Two Helices on a Transporter Surface: What the Target Rewards in a Binder

The surface we want to cover is a greasy patch of helix, rich in methionine, isoleucine and leucine, with arginines at its rim and a loop running alongside. It belongs to our target, an ABC-type dipeptide transporter from Enterobacteriaceae, of which the sequence here may be one domain. ABC transporters use ATP to move their cargo across membranes. The binder is a small protein of 88 residues that lays two helices on this patch.

The target reads: MRRVRGADLAMIFQEPMTSLNPVFTIGEQIAESLRLHQGLGREEALRAAKRMLDQVRIPQAEEMLSRYPHQLSGGMRTRVMIAMALSCRPAGVDSR
The starting binder reads: PPSLAEWLEIVIRQIARNLASSAGVSESDVSLKIEADEEGGVIISLTVTKKKKKGEFTVRIKGPISTLEEVRDVYLEIADRLEAFLNQ

Predicted complex (target, then binder):
Amino acid sequence: MRRVRGADLAMIFQEPMTSLNPVFTIGEQIAESLRLHQGLGREEALRAAKRMLDQVRIPQAEEMLSRYPHQLSGGMRTRVMIAMALSCRPAGVDSR
Amino acid sequence: PPSLAEWLEIVIRQIARNLASSAGVSESDVSLKIEADEEGGVIISLTVTKKKKKGEFTVRIKGPISTLEEVRDVYLEIADRLEAFLNQ
């Protein structure tokens, strides 16, 4: 069984993730959430993380993947937080 | 797992907190209310006061939400409207 950190525990409880961890890039955090909550493989989760950022209207989403939370404006940080929350989708809501 | 209403409240409250904090607005000047309607939809009311000006925003979701895209659009609308008010 793989080791679980505190942030991973919050995701296991199926609650929306509403805070960003400052020591990980945006891409790392969204991809980890997608792997945990949607069962995606590593490479698929990275591709899906970019698509999530596109869906919340972040320009140059590919470049955003490698940035850290402190490098974002307040508006961009909020949009990234929305993408993170959507990756933890609640039960009964289907993505199309 | 949280219900849709609980999920909406958690995320929308954090959206409001992030944007209000960036604009120097106290949490006591932000009010959020989420209500169910008779047809399975949701009414979201947000009130923000900045420099004695009040912004009031109501978003109505008709019928049950069934897609993540619908949820996304609600979050983005609230974020856009709040940000526009705070940046006036």

In the starting model, the binder's helix 1 lies along target residues such as Thr78, Met81 and Ala85. Its helix 2 covers Ile82 and Leu86 and reaches Arg57 and Arg79, while the loop before helix 2 meets the target's Asp94. Everything I say about structure or binding is computed, not measured at the bench. In each round, mutations go into the best design so far, and the result is compared with it.

We begin with glutamine 14 to threonine and leucine 19 to methionine. It seems that this variant is predicted to bind the target less strongly than the best design so far, which stays as it was. Both positions are in helix 1. Gln14 packs on the target's Thr18 and Met81, whereas Thr14 only grazes Met17 and Thr18. Leu19 packs on Thr78, and Met19 touches it more lightly. Binder Asn18 gains Met81 while Ile15 loses it. The thinner contact at 19 may contribute, but the pair cannot be separated.

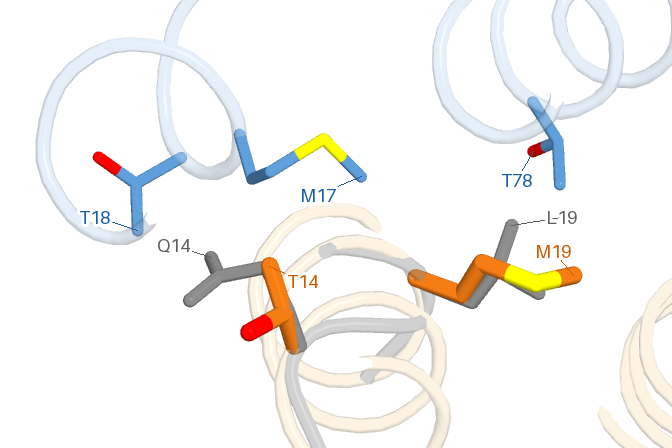
Glutamine 14 to threonine and leucine 19 to methionine, with the old side chains in gray, the new ones in orange, and target residues Met17, Thr18 and Thr78 in blue. The close-ups each come from a single predicted structure, whose polar contacts are dashed; the text follows the consensus of the predictions, so the two can differ.

Next come asparagine 18 to glutamine and valine 74 to alanine. Should they be adopted, the target is predicted to be held more weakly, so neither is kept. In helix 1, Asn18 lightly touches the target's Thr78 and Met81, and Gln18 packs on Arg77 and Met81. Position 74, in helix 2, has no steady target contact before or after. Meanwhile Gln14 and Ile15 lose Met81, and Val71 loses Leu86. Perhaps these losses of greasy contact outweigh the gain at 18.

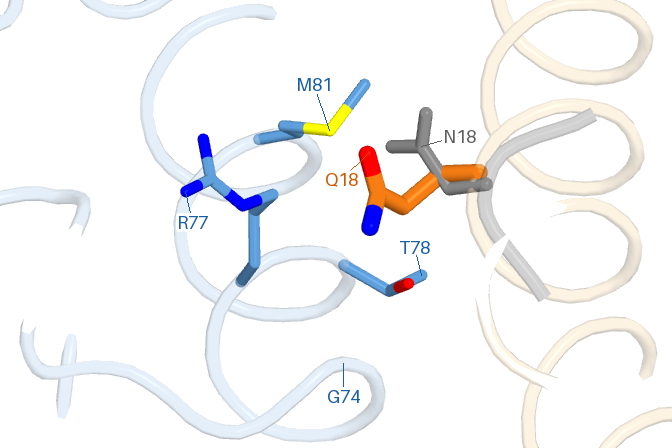
Asparagine 18 to glutamine, near target residues Gly74, Arg77, Thr78 and Met81.

The following round combines tryptophan 7 to phenylalanine, isoleucine 10 to arginine, glutamate 27 to leucine and tyrosine 75 to phenylalanine. Together they render the binder more potent, by prediction, at binding the target, and all four are carried forward. In helix 1, Trp7 packs on the target's Arg89 and Pro90, while Phe7 packs on Met17, Ala85 and Pro90. Position 10 goes from a light touch on Thr18 to a light touch on Gln14. Position 27, in a loop, contacts nothing steadily either way. In helix 2, residue 75 keeps Ile82 and Leu86. Losing tyrosine's polar hydroxyl may suit those greasy neighbors, though no single mutation can claim the gain.

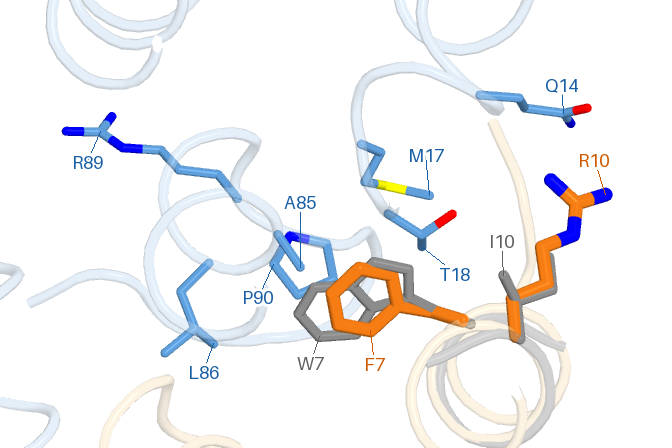
Tryptophan 7 to phenylalanine and isoleucine 10 to arginine, with target residues including Met17, Ala85, Arg89 and Pro90.

Now take leucine 4 to phenylalanine, isoleucine 15 to leucine, valine 71 to aspartate and aspartate 80 to isoleucine. If I had to sum up the predicted effect on binding, it'd be "far worse", and the best design so far is unchanged. Before the change, helix 1 sets Leu4 on the target's Val93 and Ile15 on Thr78, Met81 and Ile82. Helix 2 sets Val71 on Leu86 and Val93, and Asp80 forms a salt bridge with Arg79. The variant gives no model reliable enough to read new contacts from. A likely problem is charge: one is placed among greasy residues, and another is removed from beside an arginine.

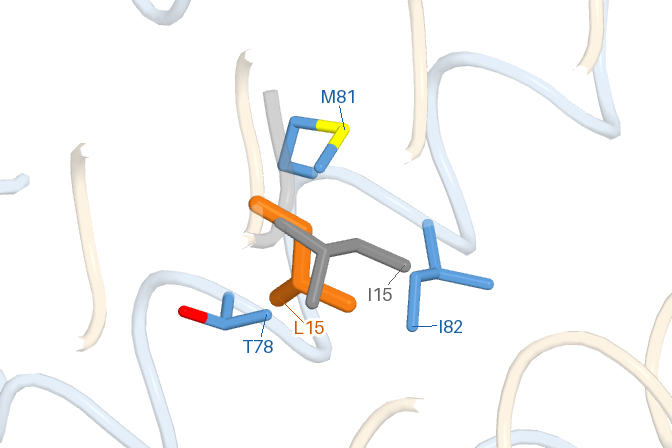
Isoleucine 15 to leucine, the variant laid onto the earlier design's pose, with target residues Thr78, Met81 and Ile82.

Two helix 2 positions change in the next round: leucine 68 to glutamate and arginine 72 to phenylalanine. For this double mutant, predicted target binding is diminished, and both mutations are dropped. Leu68 packs on the target's Arg89 and Val93, while Glu68 makes a salt bridge with Arg89. Arg72 packs on Gln55 and Leu86, and Phe72 adds Val56 and Ile82. The binder shifts, and Ile15 loses Met81. The new salt bridge perhaps fails to repay the greasy contact lost at Val93.

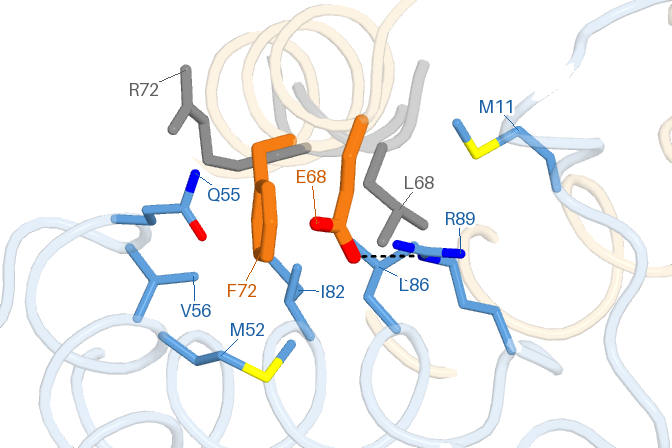
Leucine 68 to glutamate and arginine 72 to phenylalanine, with target residues including Gln55, Val56, Ile82, Leu86 and Arg89.

Another pair follows, phenylalanine 7 to histidine and leucine 68 to tryptophan. It seems that this variant is predicted to bind less strongly than the best design so far, which remains in place. The binder moves. In helix 1, Phe7 leaves Met17, Ala85 and Pro90, and His7 packs on the target's Leu9, Ala10 and Phe13. In helix 2, Leu68 gives up Val93, and Trp68 spreads over Val4, Leu9, Ile12, Leu86 and Arg89. Leu4 and Val11 gain contacts, but Gln14 and Ile15 lose Met81, and Val71 loses Leu86. Tryptophan may simply be too large for leucine's place.

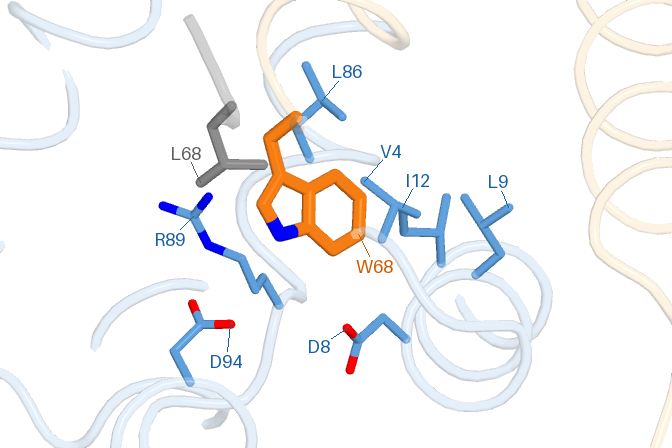
Leucine 68 to tryptophan, with target residues including Val4, Leu9, Ile12, Leu86 and Arg89.

In the next round we have threonine 67 to methionine and leucine 76 to glutamine. Should both be adopted, the target is predicted to be held far more weakly, so neither is kept. Thr67, in the loop before helix 2, brushes the target's Val93 and Asp94. Leu76, in helix 2, packs on Val56, Arg57 and Arg79. The variant's own contacts cannot be read with any confidence. Polar glutamine is probably a poor replacement for leucine beside Val56, but the loop mutation may share the blame.

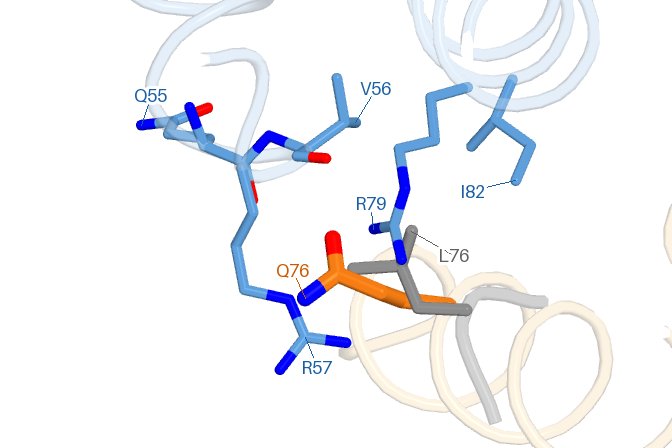
Leucine 76 to glutamine, with target residues including Val56, Arg57 and Arg79.

Valine 30 to alanine comes alone. It renders the binder more potent, by prediction, at binding the target, and it joins the best design so far. Position 30 is in strand 1 and has no steady target contact as valine or as alanine. The one listed change is a loss, Leu68 coming off Arg89. The contacts therefore do not explain the gain.

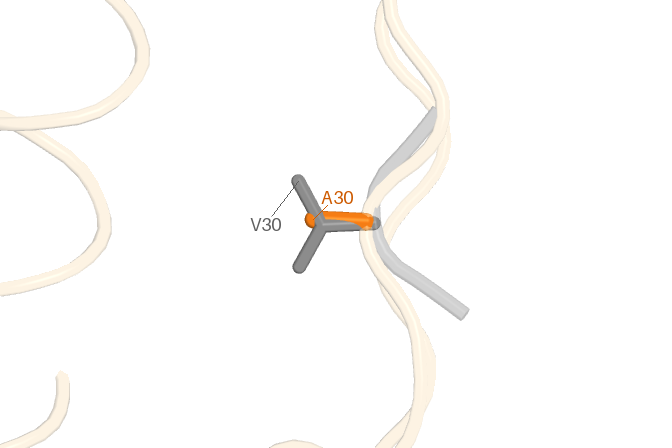
Valine 30 to alanine, where no target residue is close enough to be drawn.

We turn to leucine 4 to valine with valine 71 to tryptophan. Summed up in a word, the predicted binding is "worse", and the pair is set aside. In helix 1, Leu4 packs on the target's Val93, but Val4 just brushes Pro90. In helix 2, Val71 packs on Leu86, and Trp71 adds Arg89 and Pro90. The binder shifts: Leu68 trades Pro90 and Val93 for Met52 and Gln55, Phe7 gains Arg89, and the backbone hydrogen bond between Ser66 and Asp94 disappears. The bulk of tryptophan may be what disturbs this edge.

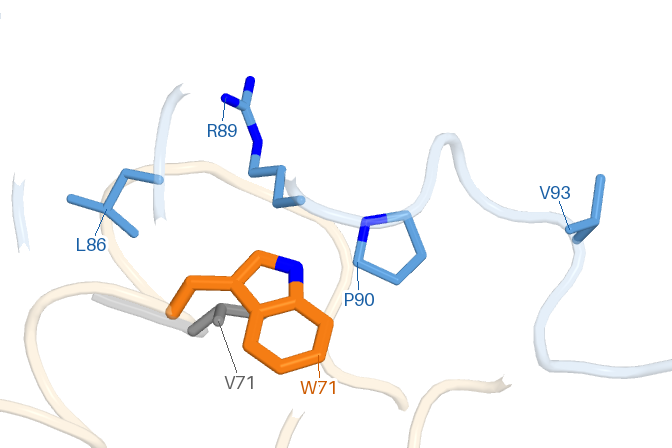
Valine 71 to tryptophan, with target residues Leu86, Arg89, Pro90 and Val93.

Four mutations arrive together now: leucine 4 to serine, arginine 10 to glutamate, isoleucine 15 to methionine and leucine 68 to glutamine. For this mutant, predicted target binding is diminished, and none is carried forward. In helix 1, Ser4 still packs on the target's Val93 and its side chain hydrogen-bonds to the backbone there. Glu10 loses Arg10's packing on Met17, and Met15 keeps Thr78 and Ile82 but not Met81. In helix 2, Leu68 packs on Pro90, Val93 and Ser95 and shares a backbone hydrogen bond with Asp94. Gln68 instead packs on Leu86, its side chain bonding to the backbone of Leu86 and Arg89. The pose shifts, Ser66 loses its bond to Asp94, and Asp80 gains a salt bridge with Arg57. New polar bonds perhaps do not make up for the lost greasy packing.

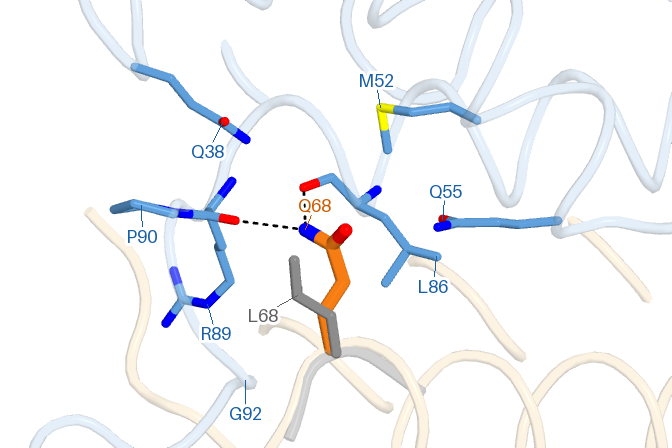
Leucine 68 to glutamine, with target residues including Gln55, Leu86, Arg89 and Pro90.

The next pair, both in helix 1, is arginine 10 to alanine and asparagine 18 to tyrosine. It seems that this variant is predicted to bind about as strongly as the best design so far, which is kept unchanged. Arg10 packs on the target's Met17, while Ala10 only skims Met17 and Thr18. Asn18 lightly touches Thr78 and Met81. Tyr18 packs on both and on Arg77, and its side chain hydrogen-bonds to the backbone of the target's Thr18. Binder Arg17 also gains a salt bridge with Glu15. A smaller residue at 10 and a larger one at 18 may roughly cancel out.

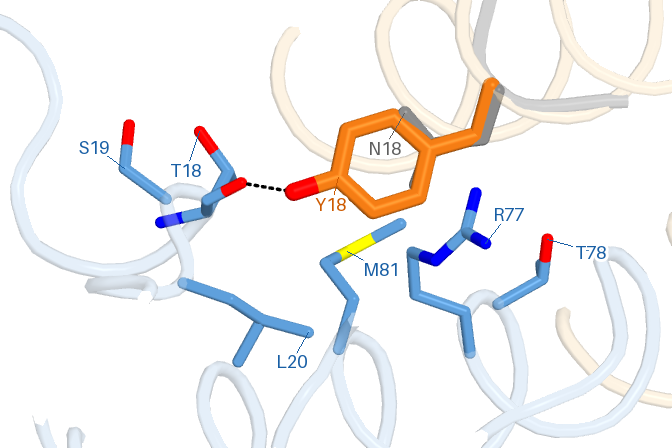
Asparagine 18 to tyrosine, with target residues including Thr18, Arg77, Thr78 and Met81.

Then we have isoleucine 65 to tryptophan, serine 66 to glutamine, phenylalanine 75 to histidine and aspartate 80 to serine. Should these be adopted, the target is predicted to be held far more weakly, and the best design so far stands. In the loop, Ile65 brushes the target's Val93, and Ser66 shares a backbone hydrogen bond with Asp94. In helix 2, Phe75 packs on Ile82 and Leu86, and Asp80 pairs with Arg79. Again the variant gives no trustworthy contacts. Serine has no charge to offer Arg79, which may account for part of the fall.

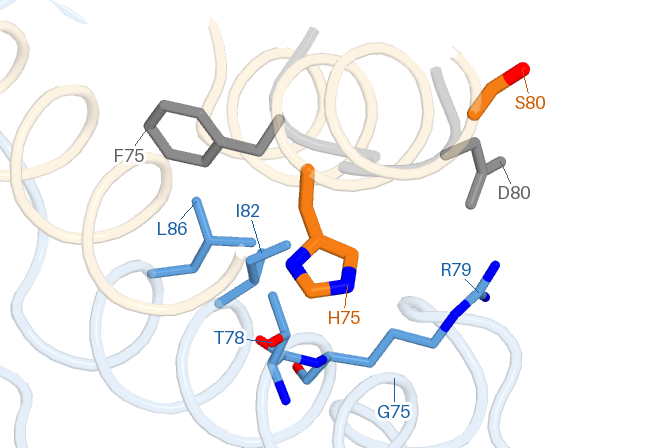
Phenylalanine 75 to histidine and aspartate 80 to serine, the variant laid onto the earlier design's pose, with target residues including Arg79, Ile82 and Leu86.

Phenylalanine 75 to tryptophan is tested by itself. It renders the binder less potent, by prediction, at binding the target, and Phe75 stays. Trp75 keeps the target's Ile82 and Leu86 and adds Ala85, yet the pose shifts. Arg10 loses Met17, Leu68 trades Pro90 for Arg89, and Ser66 loses its backbone bond to Asp94, while Arg72's side chain gains a bond to the backbone of Gln55. Tryptophan is probably too big here, its local gain costing contacts elsewhere.

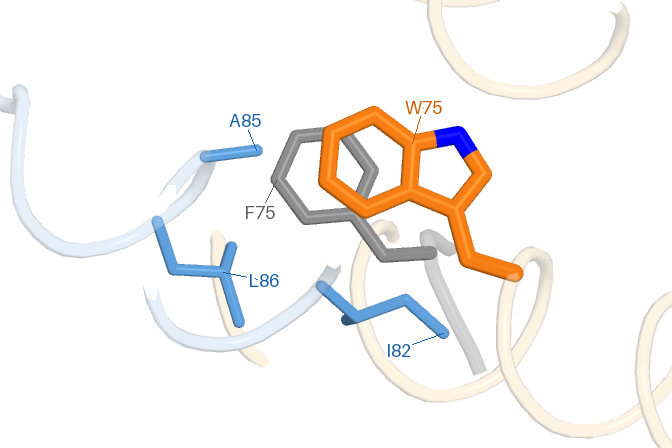
Phenylalanine 75 to tryptophan, with target residues Ile82, Ala85 and Leu86.

Arginine 10 to tyrosine is also a single mutation. In a word, its predicted effect on binding is "neutral", and arginine is retained. From helix 1, Tyr10 packs on the target's Leu9, Ala10, Phe13, Met17 and Thr18 and hydrogen-bonds to Thr18, where Arg10 packs on Met17 alone. Pro2 gains Phe13 and a backbone bond with Ala91, and Leu68 trades Pro90 for Arg89. The contacts do not explain why so much new contact brings no gain.

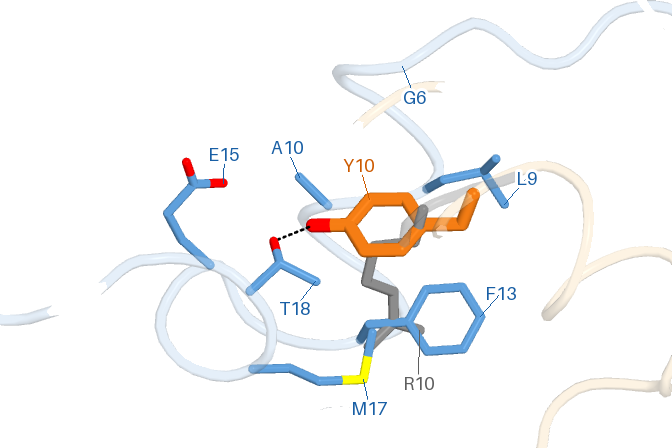
Arginine 10 to tyrosine, with target residues including Leu9, Phe13, Met17 and Thr18.

Glutamate 9 to isoleucine is next. For this mutant, predicted target binding is preserved, and glutamate stays. Position 9, in helix 1, has no steady target contact with either residue. Nearby, binder Arg13 gains the target's Leu9, while Val71 loses Leu86. A side chain that does not meet the target may well have little direct say.

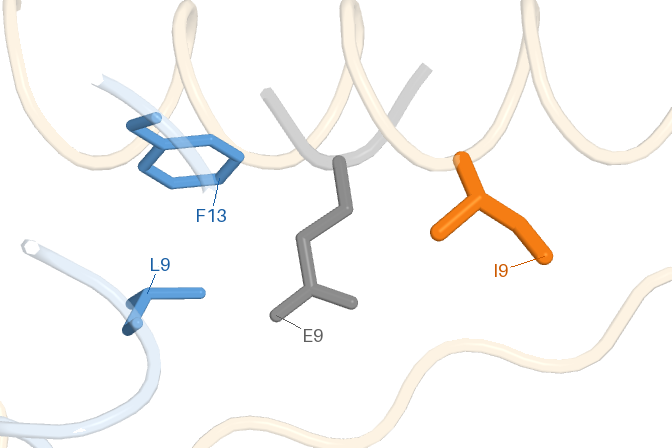
Glutamate 9 to isoleucine, with target residues Leu9 and Phe13.

Back at position 10, arginine goes to phenylalanine. It seems that this variant is predicted to bind about as strongly as the best design so far, which keeps its arginine. Phe10 packs on the same five target residues as Tyr10, without the hydrogen bond to Thr18. Pro1 and Pro2 settle on Ala91 and Phe13, Pro2 also through a backbone bond with Ala91, and Leu68 loses Pro90. With tyrosine and phenylalanine ranking alike, the hydroxyl appears to matter little.

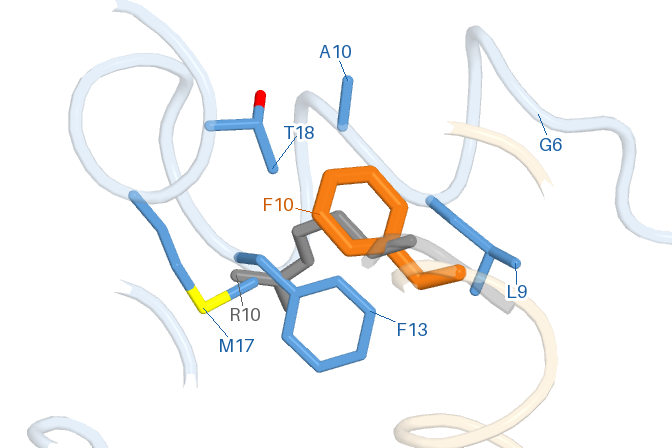
Arginine 10 to phenylalanine, with target residues including Leu9, Phe13, Met17 and Thr18.

Glutamate 9 to aspartate is paired with glutamine 14 to alanine, both in helix 1. Should they be adopted, the target is predicted to be held more tightly, and both enter the best design so far. Position 9 still has no steady contact. Gln14 packs on the target's Met81, and Ala14 packs on Thr18 instead. Asn18 gains a hydrogen bond to Arg77, Pro1 packs on Ala91, and Pro2 forms a backbone bond with Ala91, while Leu68 loses Pro90. The smaller alanine may give its neighbors room, but the pair shares the credit.

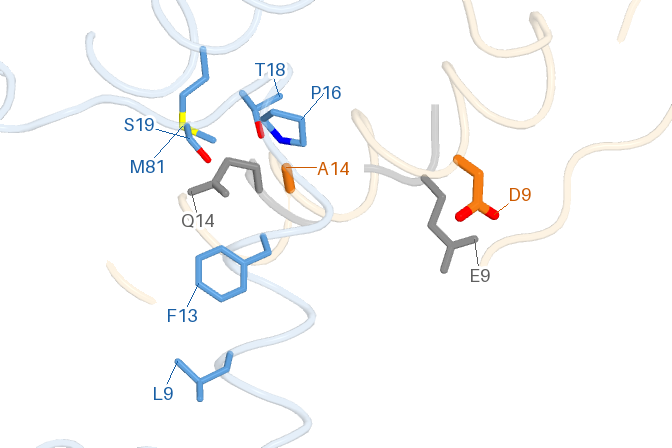
Glutamate 9 to aspartate and glutamine 14 to alanine, with target residues including Leu9, Phe13, Thr18 and Met81.

Our next set is proline 2 to glutamine, arginine 10 to lysine, asparagine 18 to aspartate and serine 22 to lysine. Together they render the binder far less potent, by prediction, at binding the target, and none is kept. At the binder's start, Pro2 loses its backbone bond with Ala91, and Pro1 comes off the same residue. In helix 1, Lys10 loses Met17 and Val11 loses Thr18. Asn18 packs on Arg77 and Met81, and its side chain hydrogen-bonds to Arg77, Thr78 and the backbone of Gly74. Asp18 makes a salt bridge with Arg77 and keeps Thr78 and Met81, but not the Gly74 bond. Lys22 packs on Gly74, which Ser22 only touches. The lost contacts may outweigh the new charge pair, though the four cannot be told apart.

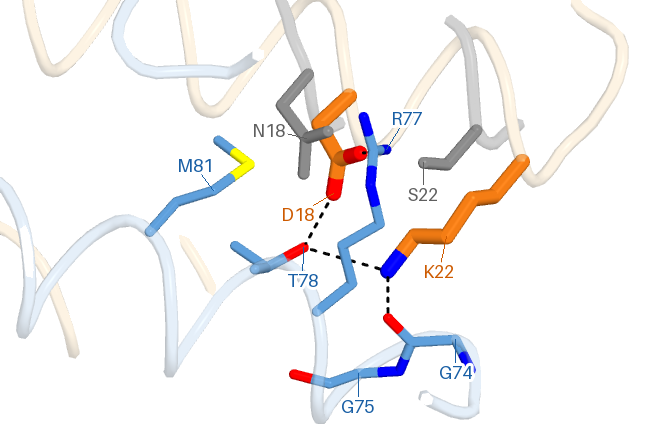
Asparagine 18 to aspartate and serine 22 to lysine, with target residues including Gly74, Arg77, Thr78 and Met81.

The best design overall is therefore the one carrying Phe7, Asp9, Arg10, Ala14, Leu27, Ala30 and Phe75. It is predicted to bind far better than the starting binder, and its modelled interface is a confident one.

The final binder reads: PPSLAEFLDRVIRAIARNLASSAGVSLSDASLKIEADEEGGVIISLTVTKKKKKGEFTVRIKGPISTLEEVRDVFLEIADRLEAFLNQ

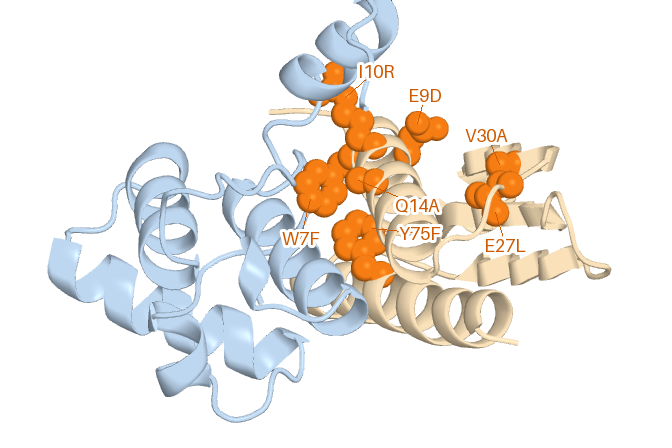
The whole final complex, with the target in pale blue, the binder in pale orange, and the side chains that differ from the start as orange spheres.

So what does this target want from a binder? The predictions favor a greasy seam of moderate size. Phe75 against the target's Ile82 and Leu86 is the clearest case, since tryptophan alone ranks worse there. Around it, the predictions favor keeping Leu4, Ile15, Leu68, Val71 and Leu76, as every replacement tried at these positions falls in a losing round, though always with company. Phe7, over Met17, Ala85 and Pro90, belongs to the same seam.

At the rim, they favor an acid at position 80 facing Arg79, and asparagine at 18, which can bond with Arg77, Thr78 and the backbone of Gly74. Backbone bonds from Pro2 to Ala91 and from Ser66 and Leu68 to Asp94 hold the edges, so changes there call for care. Position 10 is forgiving: tyrosine and phenylalanine each match arginine. Position 14 seems content with a small alanine, and Ala30 helps from outside the interface for reasons the contacts do not show.

What to avoid, on these predictions, is charge or extra polarity in the greasy seam, tryptophan where a medium-sized side chain already fits, and removal of the acid beside Arg79. More contact is no guarantee of a better ranking, and where mutations came together, their lessons remain provisional.